# Designing a nanobody against ClgR

The target is the transcriptional regulator ClgR.

Target sequence: MASLVREVIGEVLRGARTSQGRTLREVSDAARVSLGYLSEVERGRKEPSSELLNAICDALRVPLSEVLLDAGERMAREERAAHTATTIDASTKIVIPPVVSLAVA

Starting nanobody, numbered sequentially along the chain: QVQLVETGGGLVQPGGSLRLSCTASGFSSLFSTNNWVRQAPGKGLEWLSGINNFNGKTYYVDSVKGRFTISRDNAKNTLYLQMNSLQPDDTAVYFCARAYLSKPSLDPGQVYWGQGTQVTVSS

Here is the predicted structure of the unmutated complex.
Amino acid sequence: MASLVREVIGEVLRGARTSQGRTLREVSDAARVSLGYLSEVERGRKEPSSELLNAICDALRVPLSEVLLDAGERMAREERAAHTATTIDASTKIVIPPVVSLAVA
Amino acid sequence: QVQLVETGGGLVQPGGSLRLSCTASGFSSLFSTNNWVRQAPGKGLEWLSGINNFNGKTYYVDSVKGRFTISRDNAKNTLYLQMNSLQPDDTAVYFCARAYLSKPSLDPGQVYWGQGTQVTVSS
Repeated sequence: MASLVREVIGEVLRGARTSQGRTLREVSDAARVSLGYLSEVERGRKEPSSELLNAICDALRVPLSEVLLDAGERMAREERAAHTATTIDASTKIVIPPVVSLAVA
Repeated sequence: QVQLVETGGGLVQPGGSLRLSCTASGFSSLFSTNNWVRQAPGKGLEWLSGINNFNGKTYYVDSVKGRFTISRDNAKNTLYLQMNSLQPDDTAVYFCARAYLSKPSLDPGQVYWGQGTQVTVSS
């Protein structure tokens, strides 16, 4: 299943927020958007305008350019996988502890 | 395209030390984790240690805490694992892996893997 741009961007934003140990409320307040809106953006269910995306990135203190570069790399990886047979067994499971990727639980 | 290459494995006596390196090429991202994973003979994969590239924090499985140290050199795009007080049950192929933030990552498509380097701890 191909990822939509808004889904990939949402994942990047959520990773940044959780790695800072900040709640949806803290970041949504700083960005002046509703908690529900930020939640939907992070889950890829809403596509923010350029203005709102800038506000969210400012609240997270991350450059929008870094978010876009990372989102692009994730999409490029998916595009390559769609054209290339995988060499790693898809049933292989590794549990990376959530504290590594989420920082605060 | 991201590629990861591990080096520094080898044969070492019990109680000895090794430093593993993982050199990355291609895109580098703050929104990721770098990890060390090993596979002992006849066993499954075991996550050992990770570093969150966004906040710089490091994490360890209890069995290696105090003996292994993860670090990175961003200028060289290199991840390290300093392994001290090695014992025979540390014998394994050691892999570095890069995963995306916000995914606790059980999906092979969300993890970049190296080819692995063999560590053998034996008299």

Every structure and outcome here comes from computation, and none has been measured.

## S to G at position 102

Bearing S to G at position 102, in CDR3, the nanobody is predicted to bind more strongly. The serine hydrogen-bonds to the backbone of target E11 and rests against R14, whereas glycine only grazes these residues and G15. Binder L101 gains a backbone hydrogen bond to target R74, while binder L106 leaves target V95. Removing the side chain may let the loop settle better against the helix. This variant becomes the parent, the design that further changes build on.

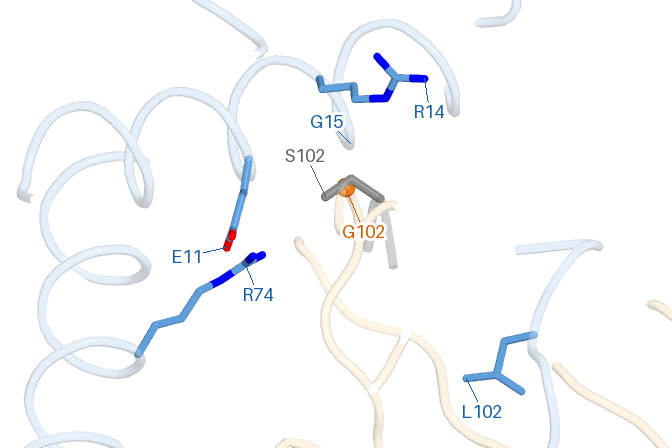
S to G at position 102, with the old side chain gray, the new residue orange, and target E11, R14, G15 and R74 blue. In every panel, a dashed line is a polar contact in that particular model; some don't hold up in repeat predictions, and the text doesn't count them.

## T to I at position 33 and F to L at position 54

Predicted binding after these changes is worse than the parent's. In CDR2, F54 lies against target A16, S19, Q20 and V62, but leucine reaches only A16. In CDR1, I33 just brushes target V100, where threonine has no stable contact. New packing of binder L30 on target E66 and binder Y100 on target E73 does not compensate. Losing the broad ring is a plausible cause, though neither change is tested separately.

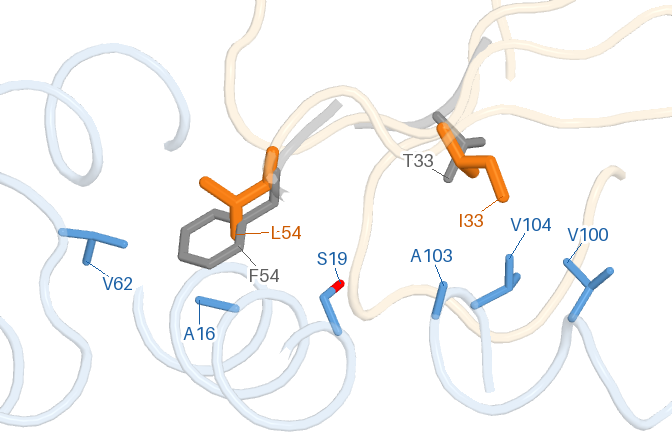
T to I at position 33 and F to L at position 54 near target A16, S19, V62 and V100, with the parent overlaid on the new pose.

## N to F at position 35

The computed verdict on N to F at position 35 is reduced binding. Neither side chain at this CDR1 position holds a lasting contact with ClgR, so the contacts do not explain the loss.

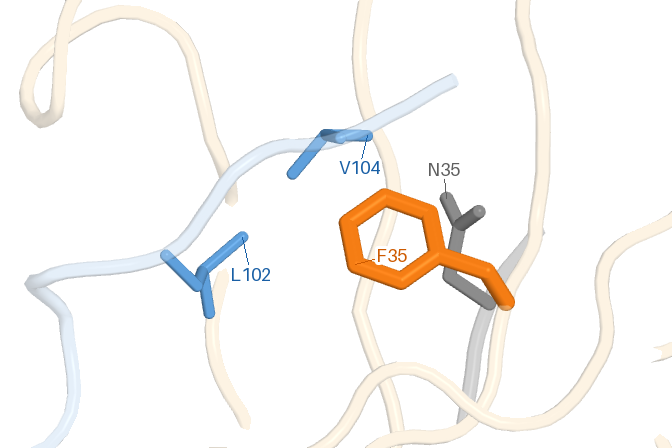
N to F at position 35, with target L102 and V104.

## L to W at position 101

Taken alone, L to W at position 101 is predicted to loosen binding. Both side chains touch target G15 from CDR3, and the backbone hydrogen bond to target R74 survives. Tryptophan also reaches target A16 and S101, and contacts appear elsewhere, but binder Y100 loses its hydrogen bond to target E73. The larger ring may be unsettling its neighbor.

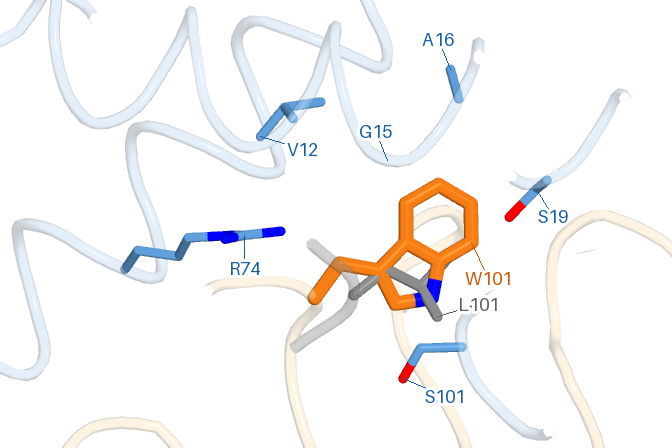
L to W at position 101 near target G15, A16, R74 and S101, with the parent overlaid on the new pose.

## G to Y at position 102

With G to Y at position 102, the nanobody is expected to bind far less strongly. Glycine skims target E11, R14 and G15, while the tyrosine variant cannot be placed reliably. Since glycine also outperforms serine, there is probably little room beside this helix.

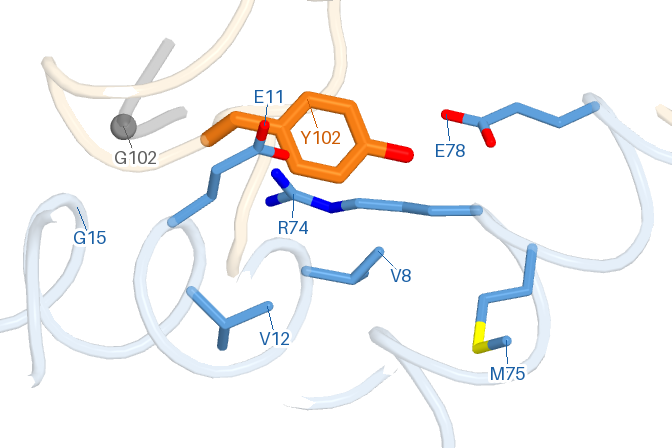
G to Y at position 102, overlaid on the parent's pose near target E11, V12, G15 and R74.

## L to R at position 30 and V to A at position 111

Modelled binding after these changes is far better than the parent's. In CDR1, L30 has no consistent partner, whereas arginine lies against target E66 and forms a salt bridge with it. In CDR3, position 111 keeps its hydrogen bond to target R77, which uses the binder's backbone and so needs no valine. Binder P108 also gains a backbone hydrogen bond to that arginine.

Pairing opposite charges is an appealing explanation, but the gain cannot be assigned to either change alone. Both carry forward into the new parent.

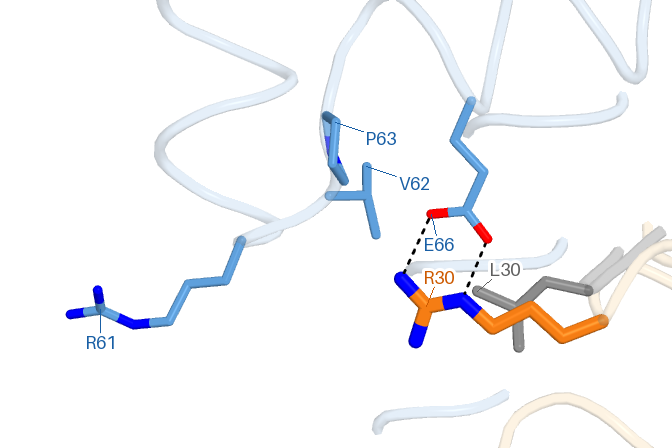
L to R at position 30, with target R61, V62, P63 and E66.

## K to G at position 103

The verdict on K to G at position 103 is essentially unchanged predicted binding. This CDR3 lysine leans on target E11, while glycine makes only glancing contact with target E11 and R74. The lysine's packing seems dispensable in this parent, which nevertheless stays as it is.

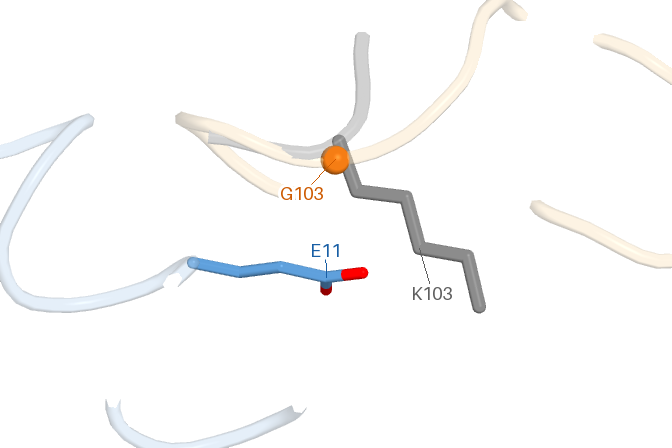
K to G at position 103 near target E11, with the parent overlaid on the new pose.

## Y to A at position 100

On its own, Y to A at position 100 is predicted to weaken binding greatly. The CDR3 tyrosine hydrogen-bonds to target E73 and lies across E73, R74 and R77. Alanine offers neither a hydroxyl nor a ring to cover those long side chains, which may be why the variant finds no convincing position on ClgR.

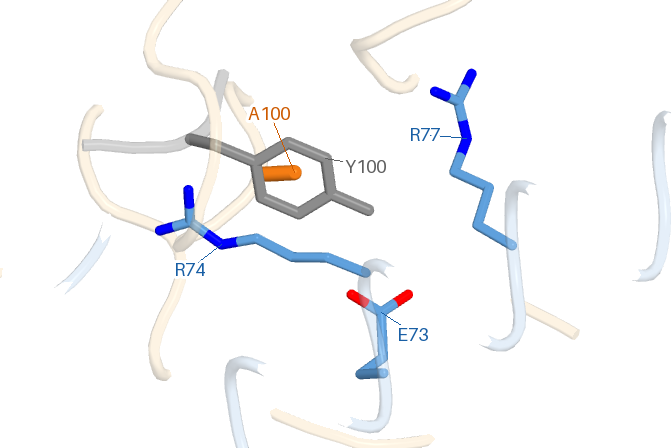
Y to A at position 100, overlaid on the parent's pose near target E73, R74 and R77.

## Q to F at position 110

Carrying Q to F at position 110, the nanobody is computed to bind more strongly. Either side chain at this CDR3 position only brushes target R77, so direct contact does not explain the gain. The pose shifts: binder A111 now packs against target R77, binder P108 loses its backbone hydrogen bond there, and binder R30 stops packing against target E66 while keeping the salt bridge. This variant becomes the parent.

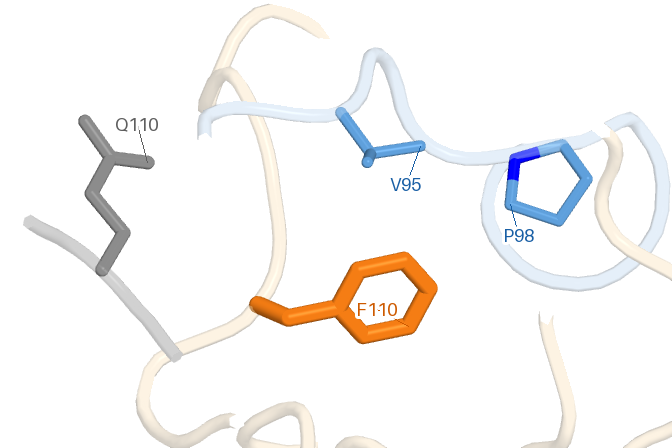
Q to F at position 110, with target V95 and P98 and the parent overlaid on the new pose.

## K to H at position 103

Predicted binding after K to H at position 103 is far worse than the parent's. The lysine now both packs against target E11 and forms a salt bridge with it, while histidine yields no trustworthy pose. Histidine is shorter and mostly neutral, so lost charge may matter. However, glycine is tolerated in the previous parent, suggesting that fitting the ring is also a problem.

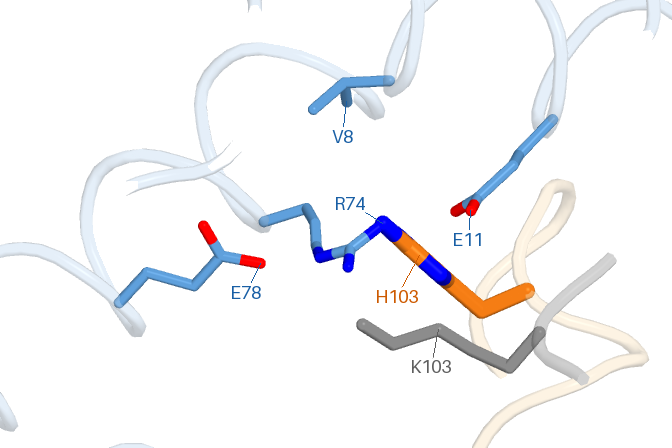
K to H at position 103, with target V8, E11, R74 and E78.

## S to T at position 105

The modelled verdict on S to T at position 105 is about the same binding. Neither residue at this CDR3 position steadily engages ClgR, so the extra methyl group probably has little to act on. The parent keeps serine.

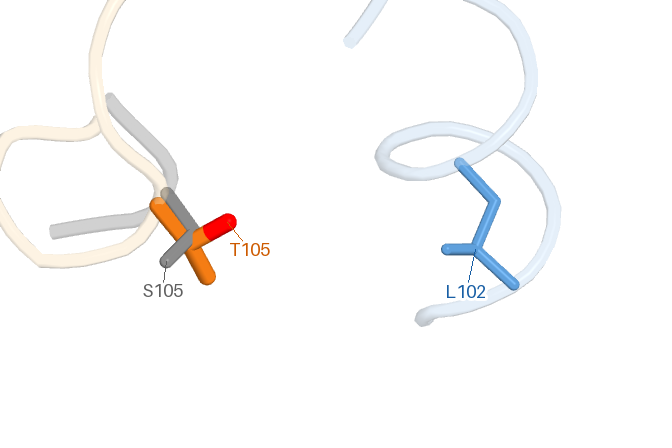
S to T at position 105, with target L102.

## Y to F at position 59

By itself, Y to F at position 59 is expected to make binding much weaker. The CDR2 tyrosine rests on target V100, and the phenylalanine variant has no dependable pose. Only a hydroxyl is removed, and it makes no hydrogen bond to ClgR in the parent, so those contacts leave the large loss unexplained. In the starting design, Y59 does hydrogen-bond to the backbone of target V99, hinting at a polar role.

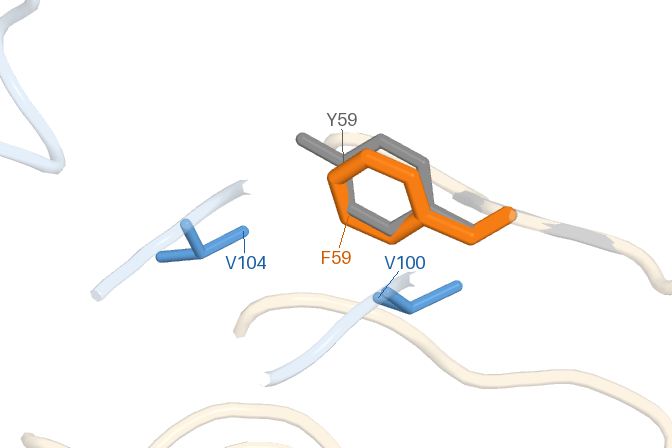
Y to F at position 59, overlaid on the parent's pose near target V100 and V104.

## F to K at position 27 and N to L at position 55

Bearing both changes, the nanobody is predicted to bind far less strongly, and its placement becomes uncertain. In the parent, F27 of CDR1 covers target L69, D70 and E73, while N55 of CDR2 hydrogen-bonds to the backbone of target S19. Lysine lacks the flat hydrophobic face, and leucine's side chain cannot hydrogen-bond. Either loss, or both, could be responsible.

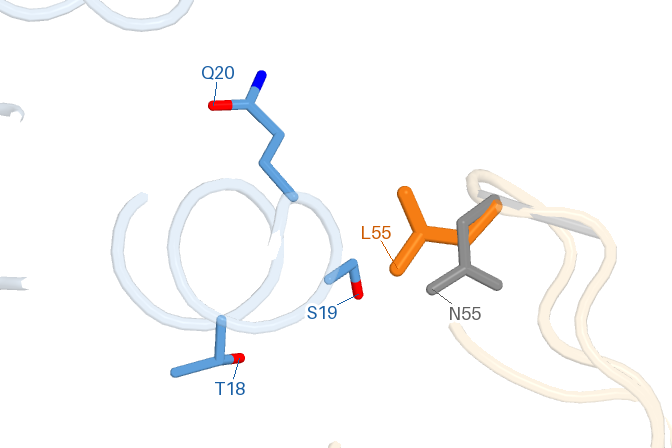
N to L at position 55, overlaid on the parent's pose near target T18, S19 and Q20.

## K to Y at position 103

Computed binding after K to Y at position 103 falls far below the parent's, with no reliable pose. Tyrosine cannot reproduce lysine's salt bridge to target E11 and, like histidine, puts a rigid ring where a flexible chain may fit more easily.

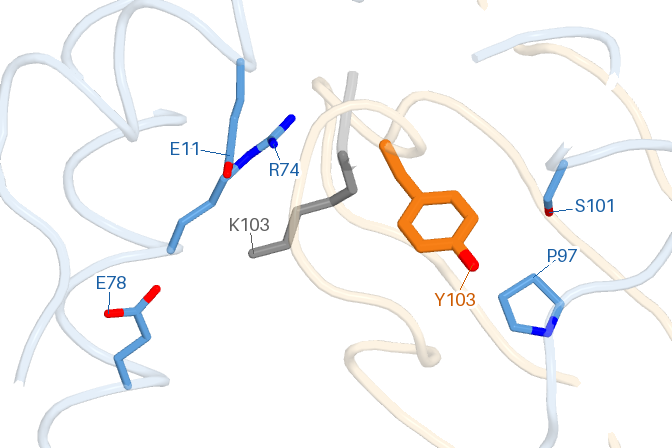
K to Y at position 103, overlaid on the parent's pose near target E11, R74 and E78.

## Y to P at position 112

The verdict on Y to P at position 112 is sharply reduced predicted binding. This CDR3 tyrosine hydrogen-bonds to target E73 and R80 and packs against E73 and R77. Proline retains only the R77 contact. The pose also shifts, and binder Y100 and A111 lose their hold on target R77. The missing tyrosine and proline's constrained backbone may both contribute.

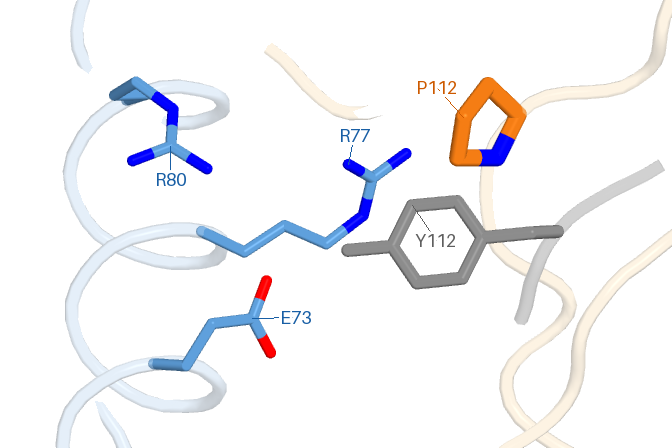
Y to P at position 112, with target E73, R77 and R80.

## K to R at position 103

Taken alone, K to R at position 103 is predicted to give far looser binding. Arginine keeps the charge that lysine pairs with target E11, yet no credible pose emerges. Positive charge is therefore not enough. With glycine tolerated earlier and histidine, tyrosine and arginine all disfavored, side-chain bulk is a plausible obstacle.

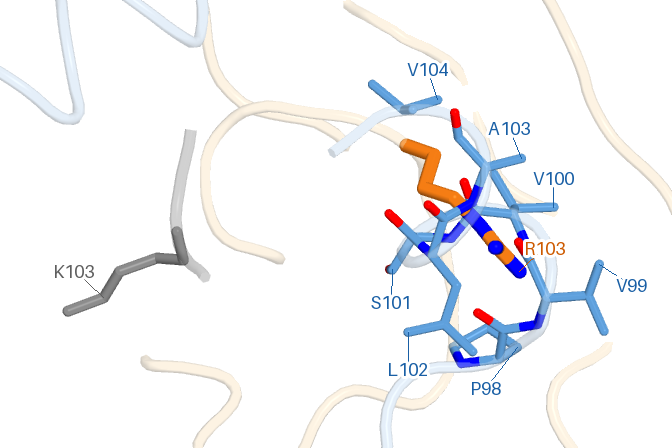
K to R at position 103, overlaid on the parent's pose with target P98 through V104.

## The resulting design

The best design combines S to G at position 102, L to R at position 30, V to A at position 111 and Q to F at position 110. It is predicted to bind far better than the start, with a confidently modelled interface.

Final sequence: QVQLVETGGGLVQPGGSLRLSCTASGFSSRFSTNNWVRQAPGKGLEWLSGINNFNGKTYYVDSVKGRFTISRDNAKNTLYLQMNSLQPDDTAVYFCARAYLGKPSLDPGFAYWGQGTQVTVSS

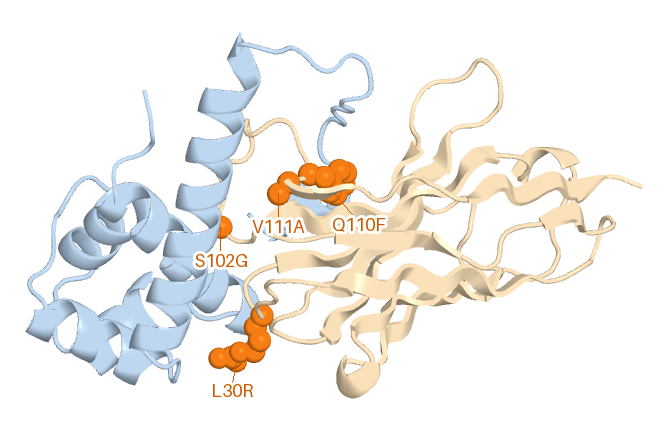
The final complex, with ClgR pale blue, the nanobody pale orange, and side chains that differ from the start as orange spheres.

## What ClgR wants from a binder

The predictions favor aromatic side chains laid against ClgR's helices. Binder Y100 and Y112 combine packing with hydrogen bonds along target E73 to R80, while binder Y59 meets target V100 and appears to need its hydroxyl. Binder F27, F31 and F54 cover more helical surface, and binder N55 bonds to target S19. Evidence for these is softer, since F31 is never varied and the others change only in pairs.

Around that core, the predictions favor glycine at binder position 102, arginine at 30 facing target E66 (tested together with alanine at 111), and phenylalanine at 110, whose benefit seems indirect. Lysine suits position 103, opposite target E11.

They disfavor large rings at binder positions 35, 101 and 102, rings or arginine at 103, and trading away the tyrosines at 59, 100 and 112. Even conservative changes, such as Y to F or K to R, can carry a large predicted cost.